Designing a nanobody against a bacterial YbjN domain-containing protein

Target, a YbjN domain-containing protein: MAGFEYLKKFFQSENFRYEEEEGILSFKIQGVNYFAFTNDSPFLQIVIVCNISNKDKTKILEICNELNSDKFVTKFILRGERVWCSYEFNPSEHTSSDEFMAIFSILDKTSDEFLEKMSKL

Starting nanobody, numbered sequentially along the chain: QVQLQESGGGLVQSGGSLRLSCAASRNIDDFYELGWYRQAPGNQRELVASISSDGRINYVDSVKGRFTISRDIAENTVYLQMNSLNPEDTAVYYCKGLIVDDDDAASYWGKGTQVTVSS

Here is the predicted structure of the unmutated complex.
């Protein structure tokens, strides 16, 4: 739970709401839904989930591979009828509020690229 | 609309085996986590075994080495193989699925199947 400690401190300091259930944090930043996981590791995984809307999974995997090749800090994983856009790192007491906000901005922007590519299928 | 339906419960003698099945109404790859819980009379429901979407498996200590969770994606089914059963395993066994969607995370439960182990 170490990774959740620093994210929760960020939520408290910025007065953001979150829900915690079954080892998952759920929260909204500027209208965008996020989830956070630790998976019993020191890493914090922050995720935006995209519904693939019955698109061809082979073509979705091609988009995921393209974006994974193009982006440095995010990854896209097909899981059933969803694609997870995730950012994983080790937060510390020195992780600033600006760094957290930058991560959320990267995820929002990068997931929008996925959605745009998916819309052309 | 997620439905989980357990089967395979019943009466078995101590030392015996049972295999529980949980059929899902949708692709089991949609579940972040699938698992088995049990509840004996007068007790709280407790985790028995779980399997995450990436294949990580957890067991409660009391069943390690005796129970095996597995899944069959083609059949949309998760299994619990229960070996070396003893009377303390007597309980209603529930299938549970956790889905992380684009706007929330939600858990779904089956109705349960009774497992009774006689001495």
């Amino acid at each position: 739970m170490a990774g959740f400690e620093y994210l929760k401190k960020f939520f408290q300091s910025e007065n953001f709401r979150y829900e915690e259930e079954e080892g998952i944090l759920s929260f909204k930043i500027q209208g965008v839904n996020y989830f956070a996981f630790t998976n019993d590791s020191p890493f914090l995984q922050i995720v935006i989930v995209c519904n693939i809307s019955n698109k061809d999974k082979t073509k979705i995997l091609e988009i995921c591979n393209e974006l994974n090749s193009d982006k440095f800090v995010t990854k896209f994983i097909l899981r059933g009828e969803r694609v997870w856009c995730s950012y994983e790192f080790n937060p510390s007491e020195h992780t600033s509020s600006d760094e957290f906000m930058a991560i959320f901005s990267i995820l929002d922007k990068t997931s929008d690229e996925f959605l745009e590519k998916m819309s052309k299928l | 609309q997620v439905q989980l339906q357990e089967s395979g419960g019943g009466l078995v003698q101590s030392g015996g085996s049972l295999r529980l099945s949980c059929a899902a109404s949708r692709n089991i790859d949609d579940f972040y986590e699938l698992g088995w819980y049990r509840q004996a009379p007068g007790n709280q429901r407790e985790l028995v075994a779980s399997i995450s979407s990436d294949g990580r498996i957890n067991y409660v200590d009391s069943v390690k080495g005796r129970f095996t969770i597995s899944r069959d994606i083609a059949e949309n089914t998760v299994y619990l193989q229960m070996n070396s059963l003893n009377p303390e395993d007597t309980a209603v066994y529930y299938c549970k699925g956790l889905i992380v969607d684009d706007d929330d995370a939600a858990s779904y439960w089956g109705k349960g199947t009774q497992v009774t182990v006689s001495s």

All structures and binding outcomes described here were computational predictions, and none was measured.

The first design combined Y32K in CDR1 with D104M in CDR3 and was a poorer predicted binder than the starting nanobody. Y32 had rested against target I24, F37 and W84 and hydrogen-bonded to N39, whereas D104 only grazed target F35. The mutant could not be placed reliably. Losing the aromatic ring was the likelier cause, but the mutations were not separated, and the starting sequence remained the incumbent.

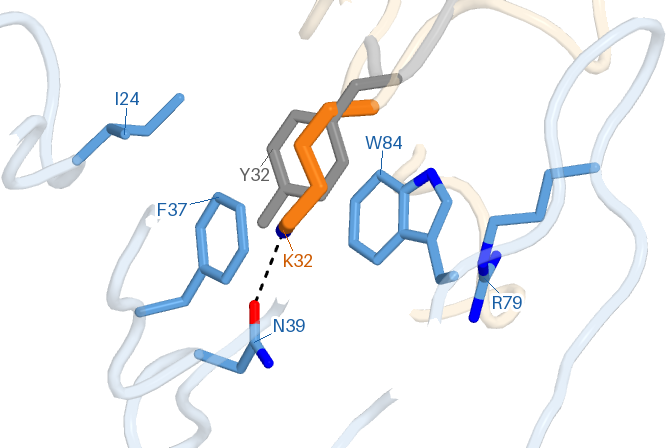
Y32K beside target I24, F37, N39, R79 and W84, with the old side chain in gray, the new one in orange and target residues in blue. Throughout, dashed lines are the polar contacts of just the one model drawn; the text follows the consensus of the predictions, so the two can differ.

S52R, in CDR2, came out ahead in the prediction. The serine had made no consistent contact with the target, while the much longer arginine reached target N39 and formed a hydrogen bond. That extra reach probably accounted for the gain, and this design became the incumbent.

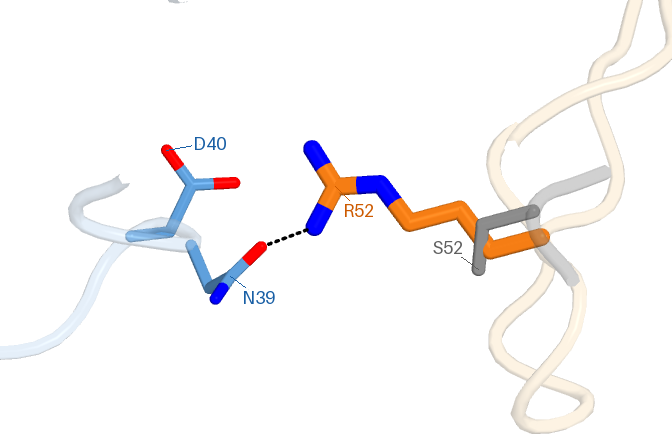
S52R with target N39 and D40.

Y32K, tested alone on the new incumbent, was far inferior by the score. The tyrosine's contacts with target F37, W84 and N39 gave way to a complex that could not be modelled with confidence. A flexible, charged lysine was presumably a poor substitute for a ring lying against aromatic side chains.

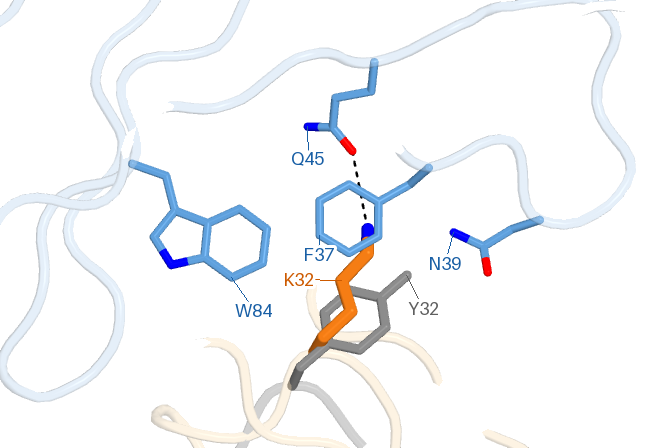
Y32K with target F37, N39, Q45 and W84.

Pairing Y32I with the CDR3 mutation D101G was predicted to be harmful. Isoleucine kept the nonpolar contacts with target F37 and W84 but could not hydrogen-bond to N39. Glycine gave up the salt bridge from D101 to target R82 and only brushed that residue, F35 and V49. Either loss could have contributed.

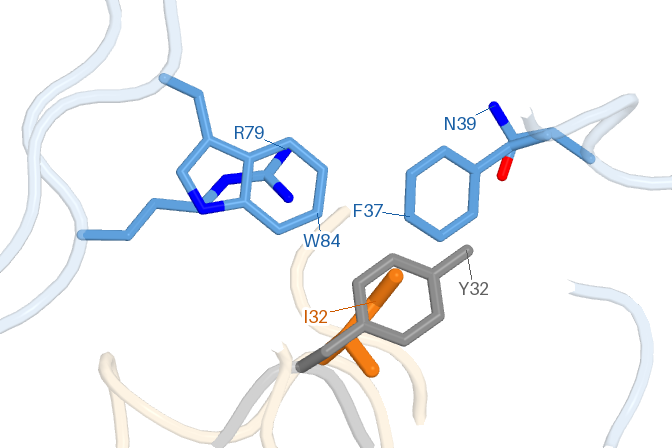
Y32I with target F37, N39, R79 and W84.

S53Y, in CDR2, was predicted to be harmless but brought no gain. The serine had scarcely reached target R79, and the tyrosine lay against it. Aromatic rings often pair well with arginine, yet this added contact was not enough to displace the incumbent.

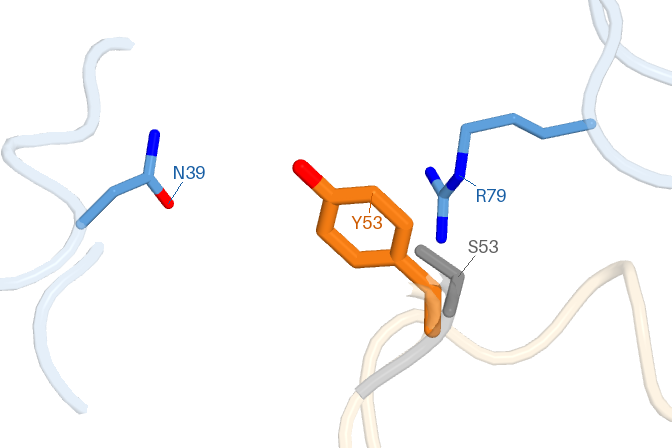
S53Y with target N39 and R79.

The design carrying Y32F and, in CDR3, S107H came out far behind in the prediction. Phenylalanine lacked the hydroxyl with which Y32 could bond to target N39, and histidine replaced a serine that had hydrogen-bonded to target E22. No dependable binding geometry emerged, so the effects of these separate changes could not be told apart.

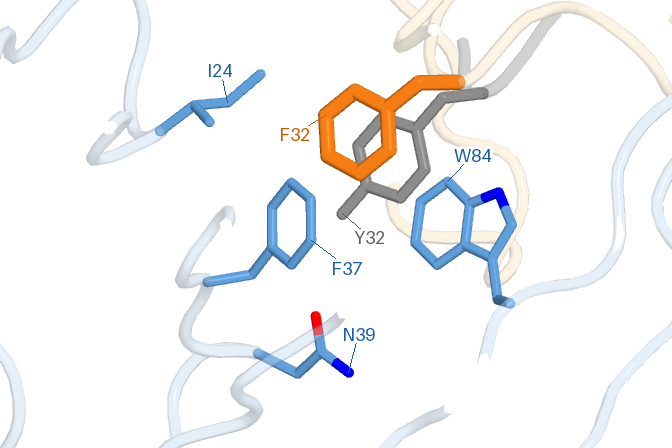
Y32F with target I24, F37, N39 and W84.

Y32P together with R52F gave a poorer predicted binder. Proline retained contact with target W84 but not F37, phenylalanine found no lasting partner, and neither hydrogen-bonded to target N39. Binder D30 also lost its contact with target E81 and its salt bridge to R82, while binder S107 switched its hydrogen bond from target E22 to E21. The disturbance thus spread beyond the mutated sites.

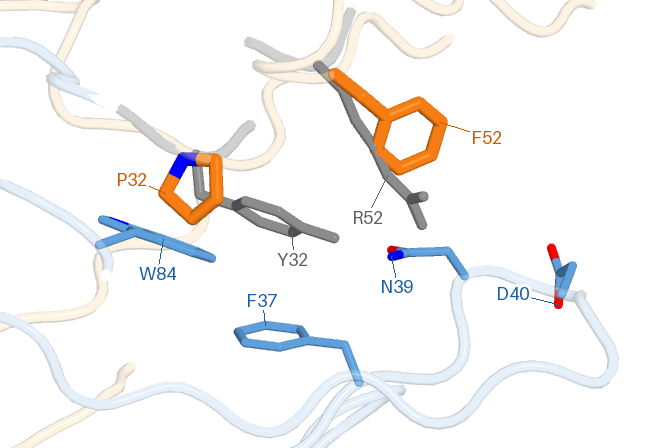
Y32P and R52F with target F37, N39, D40 and W84.

Y32F combined with D101L was inferior by the score. The mutations removed the hydroxyl available to target N39 and the carboxylate that had paired with target R82. The model gave no trustworthy arrangement of the complex, leaving it unknown whether the new hydrophobic side chains could make contacts of their own.

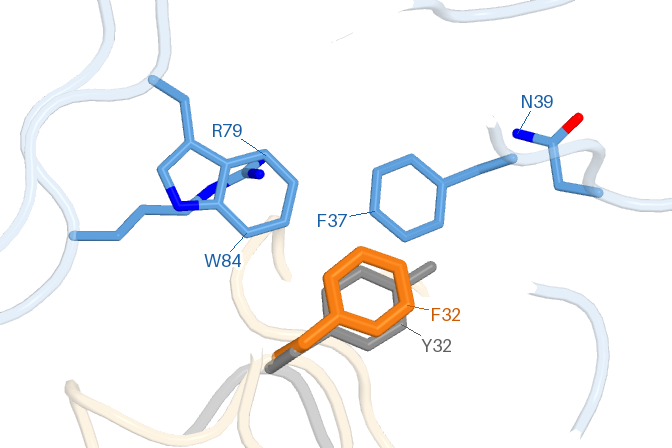
Y32F with target F37, N39, R79 and W84.

S53R with S107A was predicted to be severely damaging. Arginine put a positive charge where the serine had lightly touched target R79, and alanine could not keep the hydrogen bond from S107 to target E22. Charge repulsion and the missing bond were both plausible causes, but the mutant's position on the target was too uncertain to confirm either.

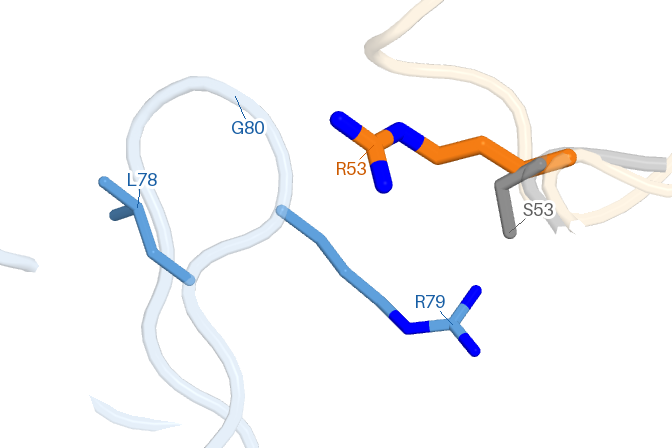
S53R with target L78, R79 and G80.

The CDR3 mutations D101Q and D104P produced a far poorer predicted binder, for which no reliable complex was obtained. Glutamine removed the charge that had paired with target R82. D104 had only skimmed target F35, but proline restricts the backbone and might have reshaped the loop even from a position with little direct contact.

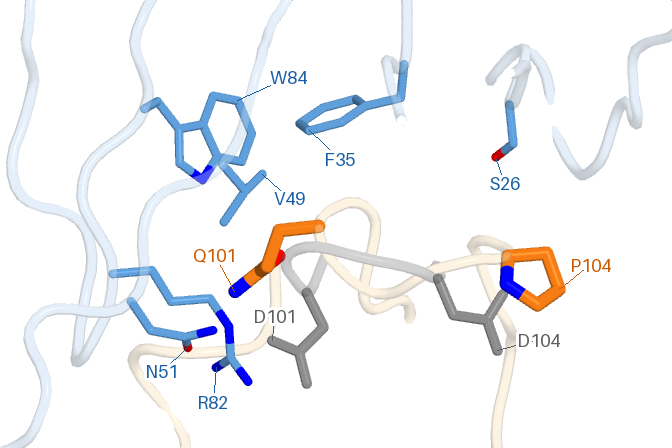
D101Q and D104P with target S26, F35, V49, N51, R82 and W84.

Y32A with R52M came out behind in the prediction. Of the tyrosine's partners, alanine kept only target W84. Methionine lay against target N39 without the arginine's hydrogen bond. Elsewhere, binder D30 lost contact with target E81, and the hydrogen bonds from binder R56 to the target N39 backbone and from binder S107 to target E22 disappeared. Nonpolar contact alone apparently did not make up for these losses.

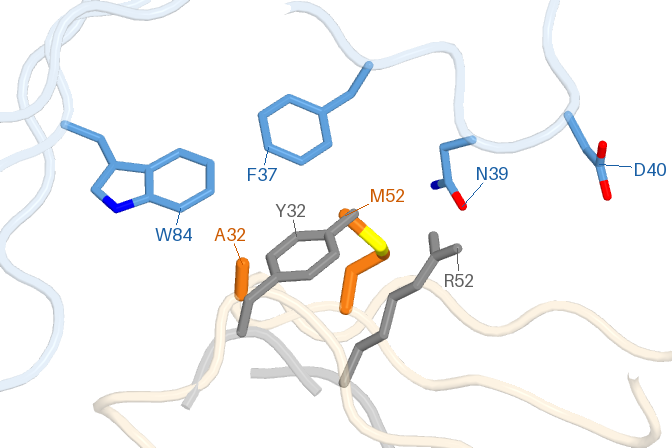
Y32A and R52M with target F37, N39, D40 and W84.

S53V in CDR2 and D102T in CDR3 were together predicted to be advantageous. Valine settled against target R79, which the serine had hardly reached. D102 had made only glancing contact with target N33, F35, V49 and N51, whereas threonine fitted against V49, C50 and N51. An uncharged, branched side chain plausibly suited this partly hydrophobic strand better than a carboxylate. Binder R56 gained a salt bridge to target D40, although binder D30 lost its bridge to target R82. Neither mutation could be credited alone, and both passed into the new incumbent.

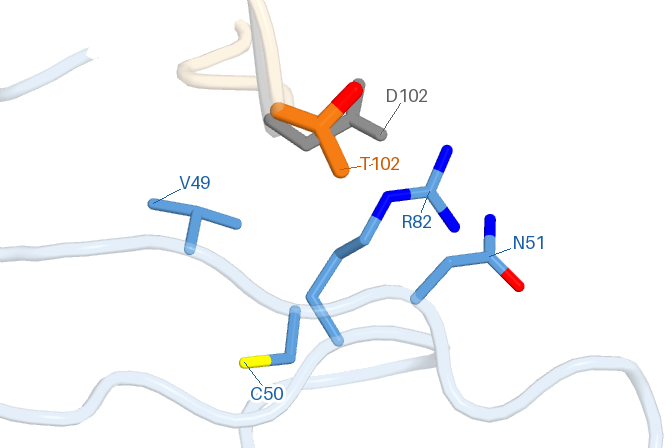
D102T with target V49, C50, N51 and R82.

V100I and T102P, both in CDR3, were predicted to be tolerated, leaving the score about level. Isoleucine preserved the valine's contacts with target F35, F37 and W84 and added a backbone hydrogen bond to R82. Proline kept target V49 and C50 but not N51. Binder D30 regained its salt bridge to target R82 as binder R56 lost its bridge to target D40. Gains and losses seemed to cancel, and the incumbent was retained.

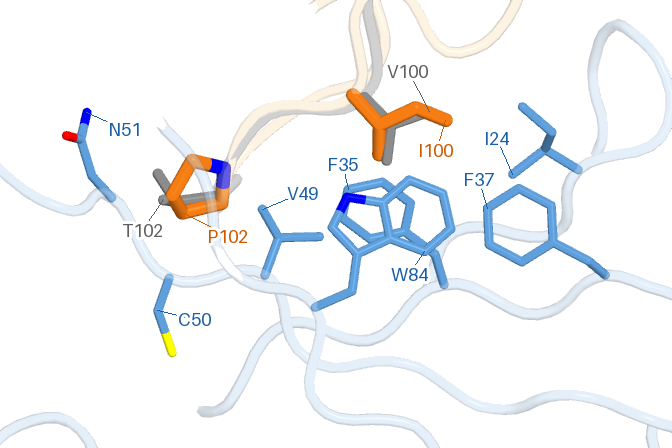
V100I and T102P with target I24, F35, F37, V49, C50, N51 and W84.

D101Y was superior by the score. The aspartate's salt bridge with target R82 was replaced by a tyrosine lying against the same arginine, and binder D30 recovered its own bridge to R82. The target residue thereby had both an aromatic neighbor and an acidic partner, which probably explained the gain. A negative charge at position 101 was therefore dispensable, and this design became the incumbent.

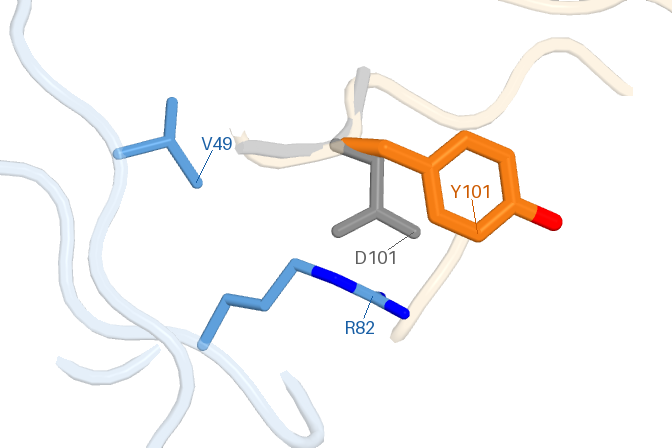
D101Y with target V49 and R82.

D30Y in CDR1 with R56S in CDR2 was predicted to be very harmful. D30 had contacted target E81, hydrogen-bonded to its backbone and formed a salt bridge with R82. R56 had bonded to the backbone of target N39 and paired with D40. Both charged anchors were removed at once, which may be why the mutant could not be positioned with confidence.

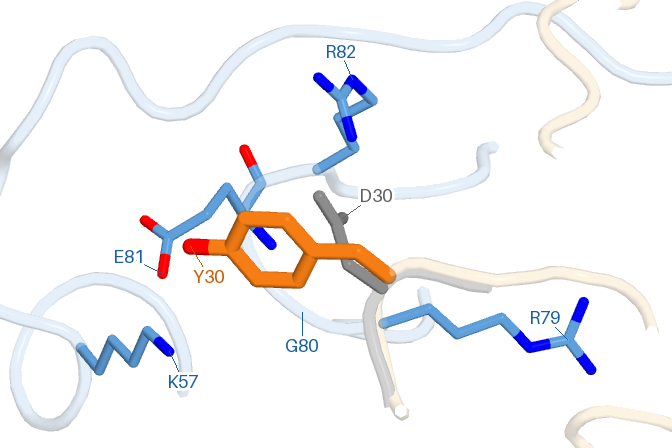
D30Y with target K57, R79, G80, E81 and R82, shown with the variant laid onto the earlier design's pose.

Y32F with Y101W was far inferior by the score, and the nanobody shifted on the target. Y32 had contacted target F37 and W84, whereas phenylalanine met I24, F35 and W84. Tryptophan lay against target F35 and V49 instead of R82. Binder V53, L98 and V100 found new contacts, but binder D29 and D30 lost their hydrogen bonds to the backbone of target G80 and E81. The bulkier tryptophan may have encouraged the shift, although Y32F could not be excluded as a cause.

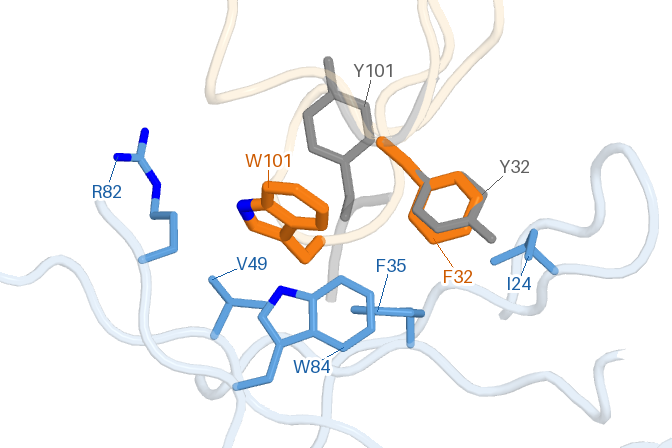
Y32F and Y101W with target I24, F35, V49, R82 and W84, shown with the old binder laid onto the new pose.

D104R and S107K, both in CDR3, yielded a better predicted binder. Arginine, like the aspartate before it, only grazed target F35. Lysine replaced the serine's hydrogen bond to target E22 with salt bridges to E21 and E22, and also lay along E22. Binder L98 gained contact with target E22, while binder V100 lost target F37. The contacts pointed to the lysine, although trading an acidic residue for a basic one at position 104 might also have helped against this acidic target. Both mutations entered the incumbent.

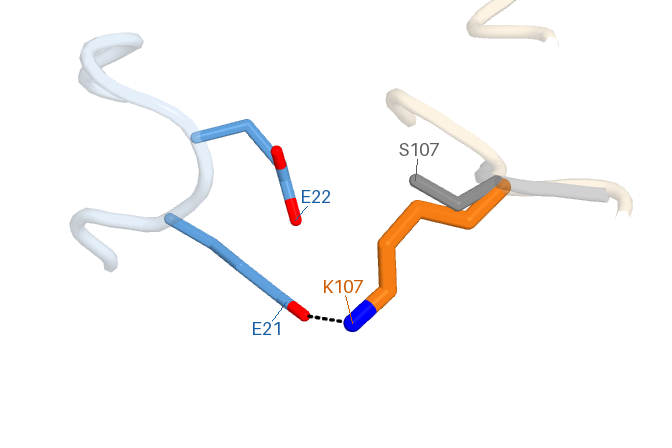
S107K with target E21 and E22.

Y32V with T102A was a poorer predicted binder. Valine kept target F37 and W84 but lost I24 and the hydrogen bond to N39. Alanine made only slight contact around target V49, where threonine had sat against V49 and C50. Binder R52 and K96 gained contacts with target E22, and binder L98 with target I24, but binder D29 and D30 lost interactions with target G80, and binder V100 lost target W84. The smaller side chains seemed to leave the interface less well filled.

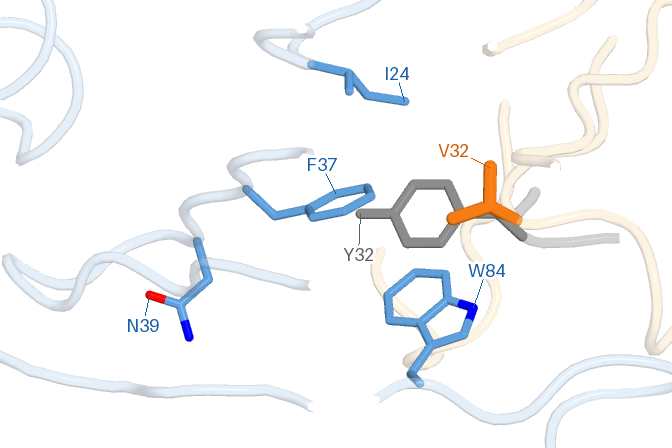
Y32V with target I24, F37, N39 and W84.

The best design overall carried S52R, S53V, D101Y, D102T, D104R and S107K. It was a far better predicted binder than the starting nanobody, and its interface was modelled with confidence.

Final nanobody: QVQLQESGGGLVQSGGSLRLSCAASRNIDDFYELGWYRQAPGNQRELVASIRVDGRINYVDSVKGRFTISRDIAENTVYLQMNSLNPEDTAVYYCKGLIVYTDRAAKYWGKGTQVTVSS

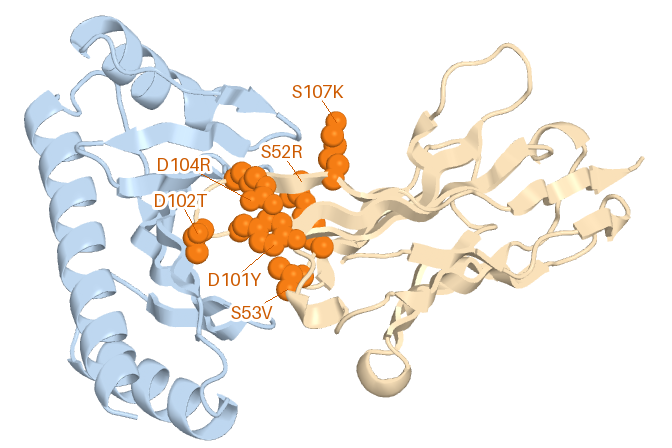
The whole final complex, with the target in pale blue, the binder in pale orange and the side chains that differ from the start as orange spheres.

The predictions favored a hydrophobic core in which binder Y32 covered target I24, F37 and W84 and hydrogen-bonded to N39, while binder V100 met target F35 and W84. Every design that replaced Y32 fell behind, although only lysine was tested alone. Compact, uncharged residues suited the neighboring surfaces, with binder T102 against target V49 and C50 and binder V53 against target R79.

Around that core, the predictions favored complementary charges: binder D30 facing target R82, binder R56 facing target D40, and binder K96 and K107 facing the acidic patch at target E21 and E22. Target R82 was better served by tyrosine than by aspartate at binder position 101, and binder D29 and D30 held the backbone of the target G80–E81 loop. Arginine was preferred to serine at binder position 52, though its hydrogen bond to target N39 was not evident in the final model.

The clearest change to avoid was lysine at binder position 32. On the weaker evidence of paired mutations, the predictions also disfavored other replacements of Y32, removal of D30 and R56, arginine at position 53 beside target R79, tryptophan at 101 and proline at 104.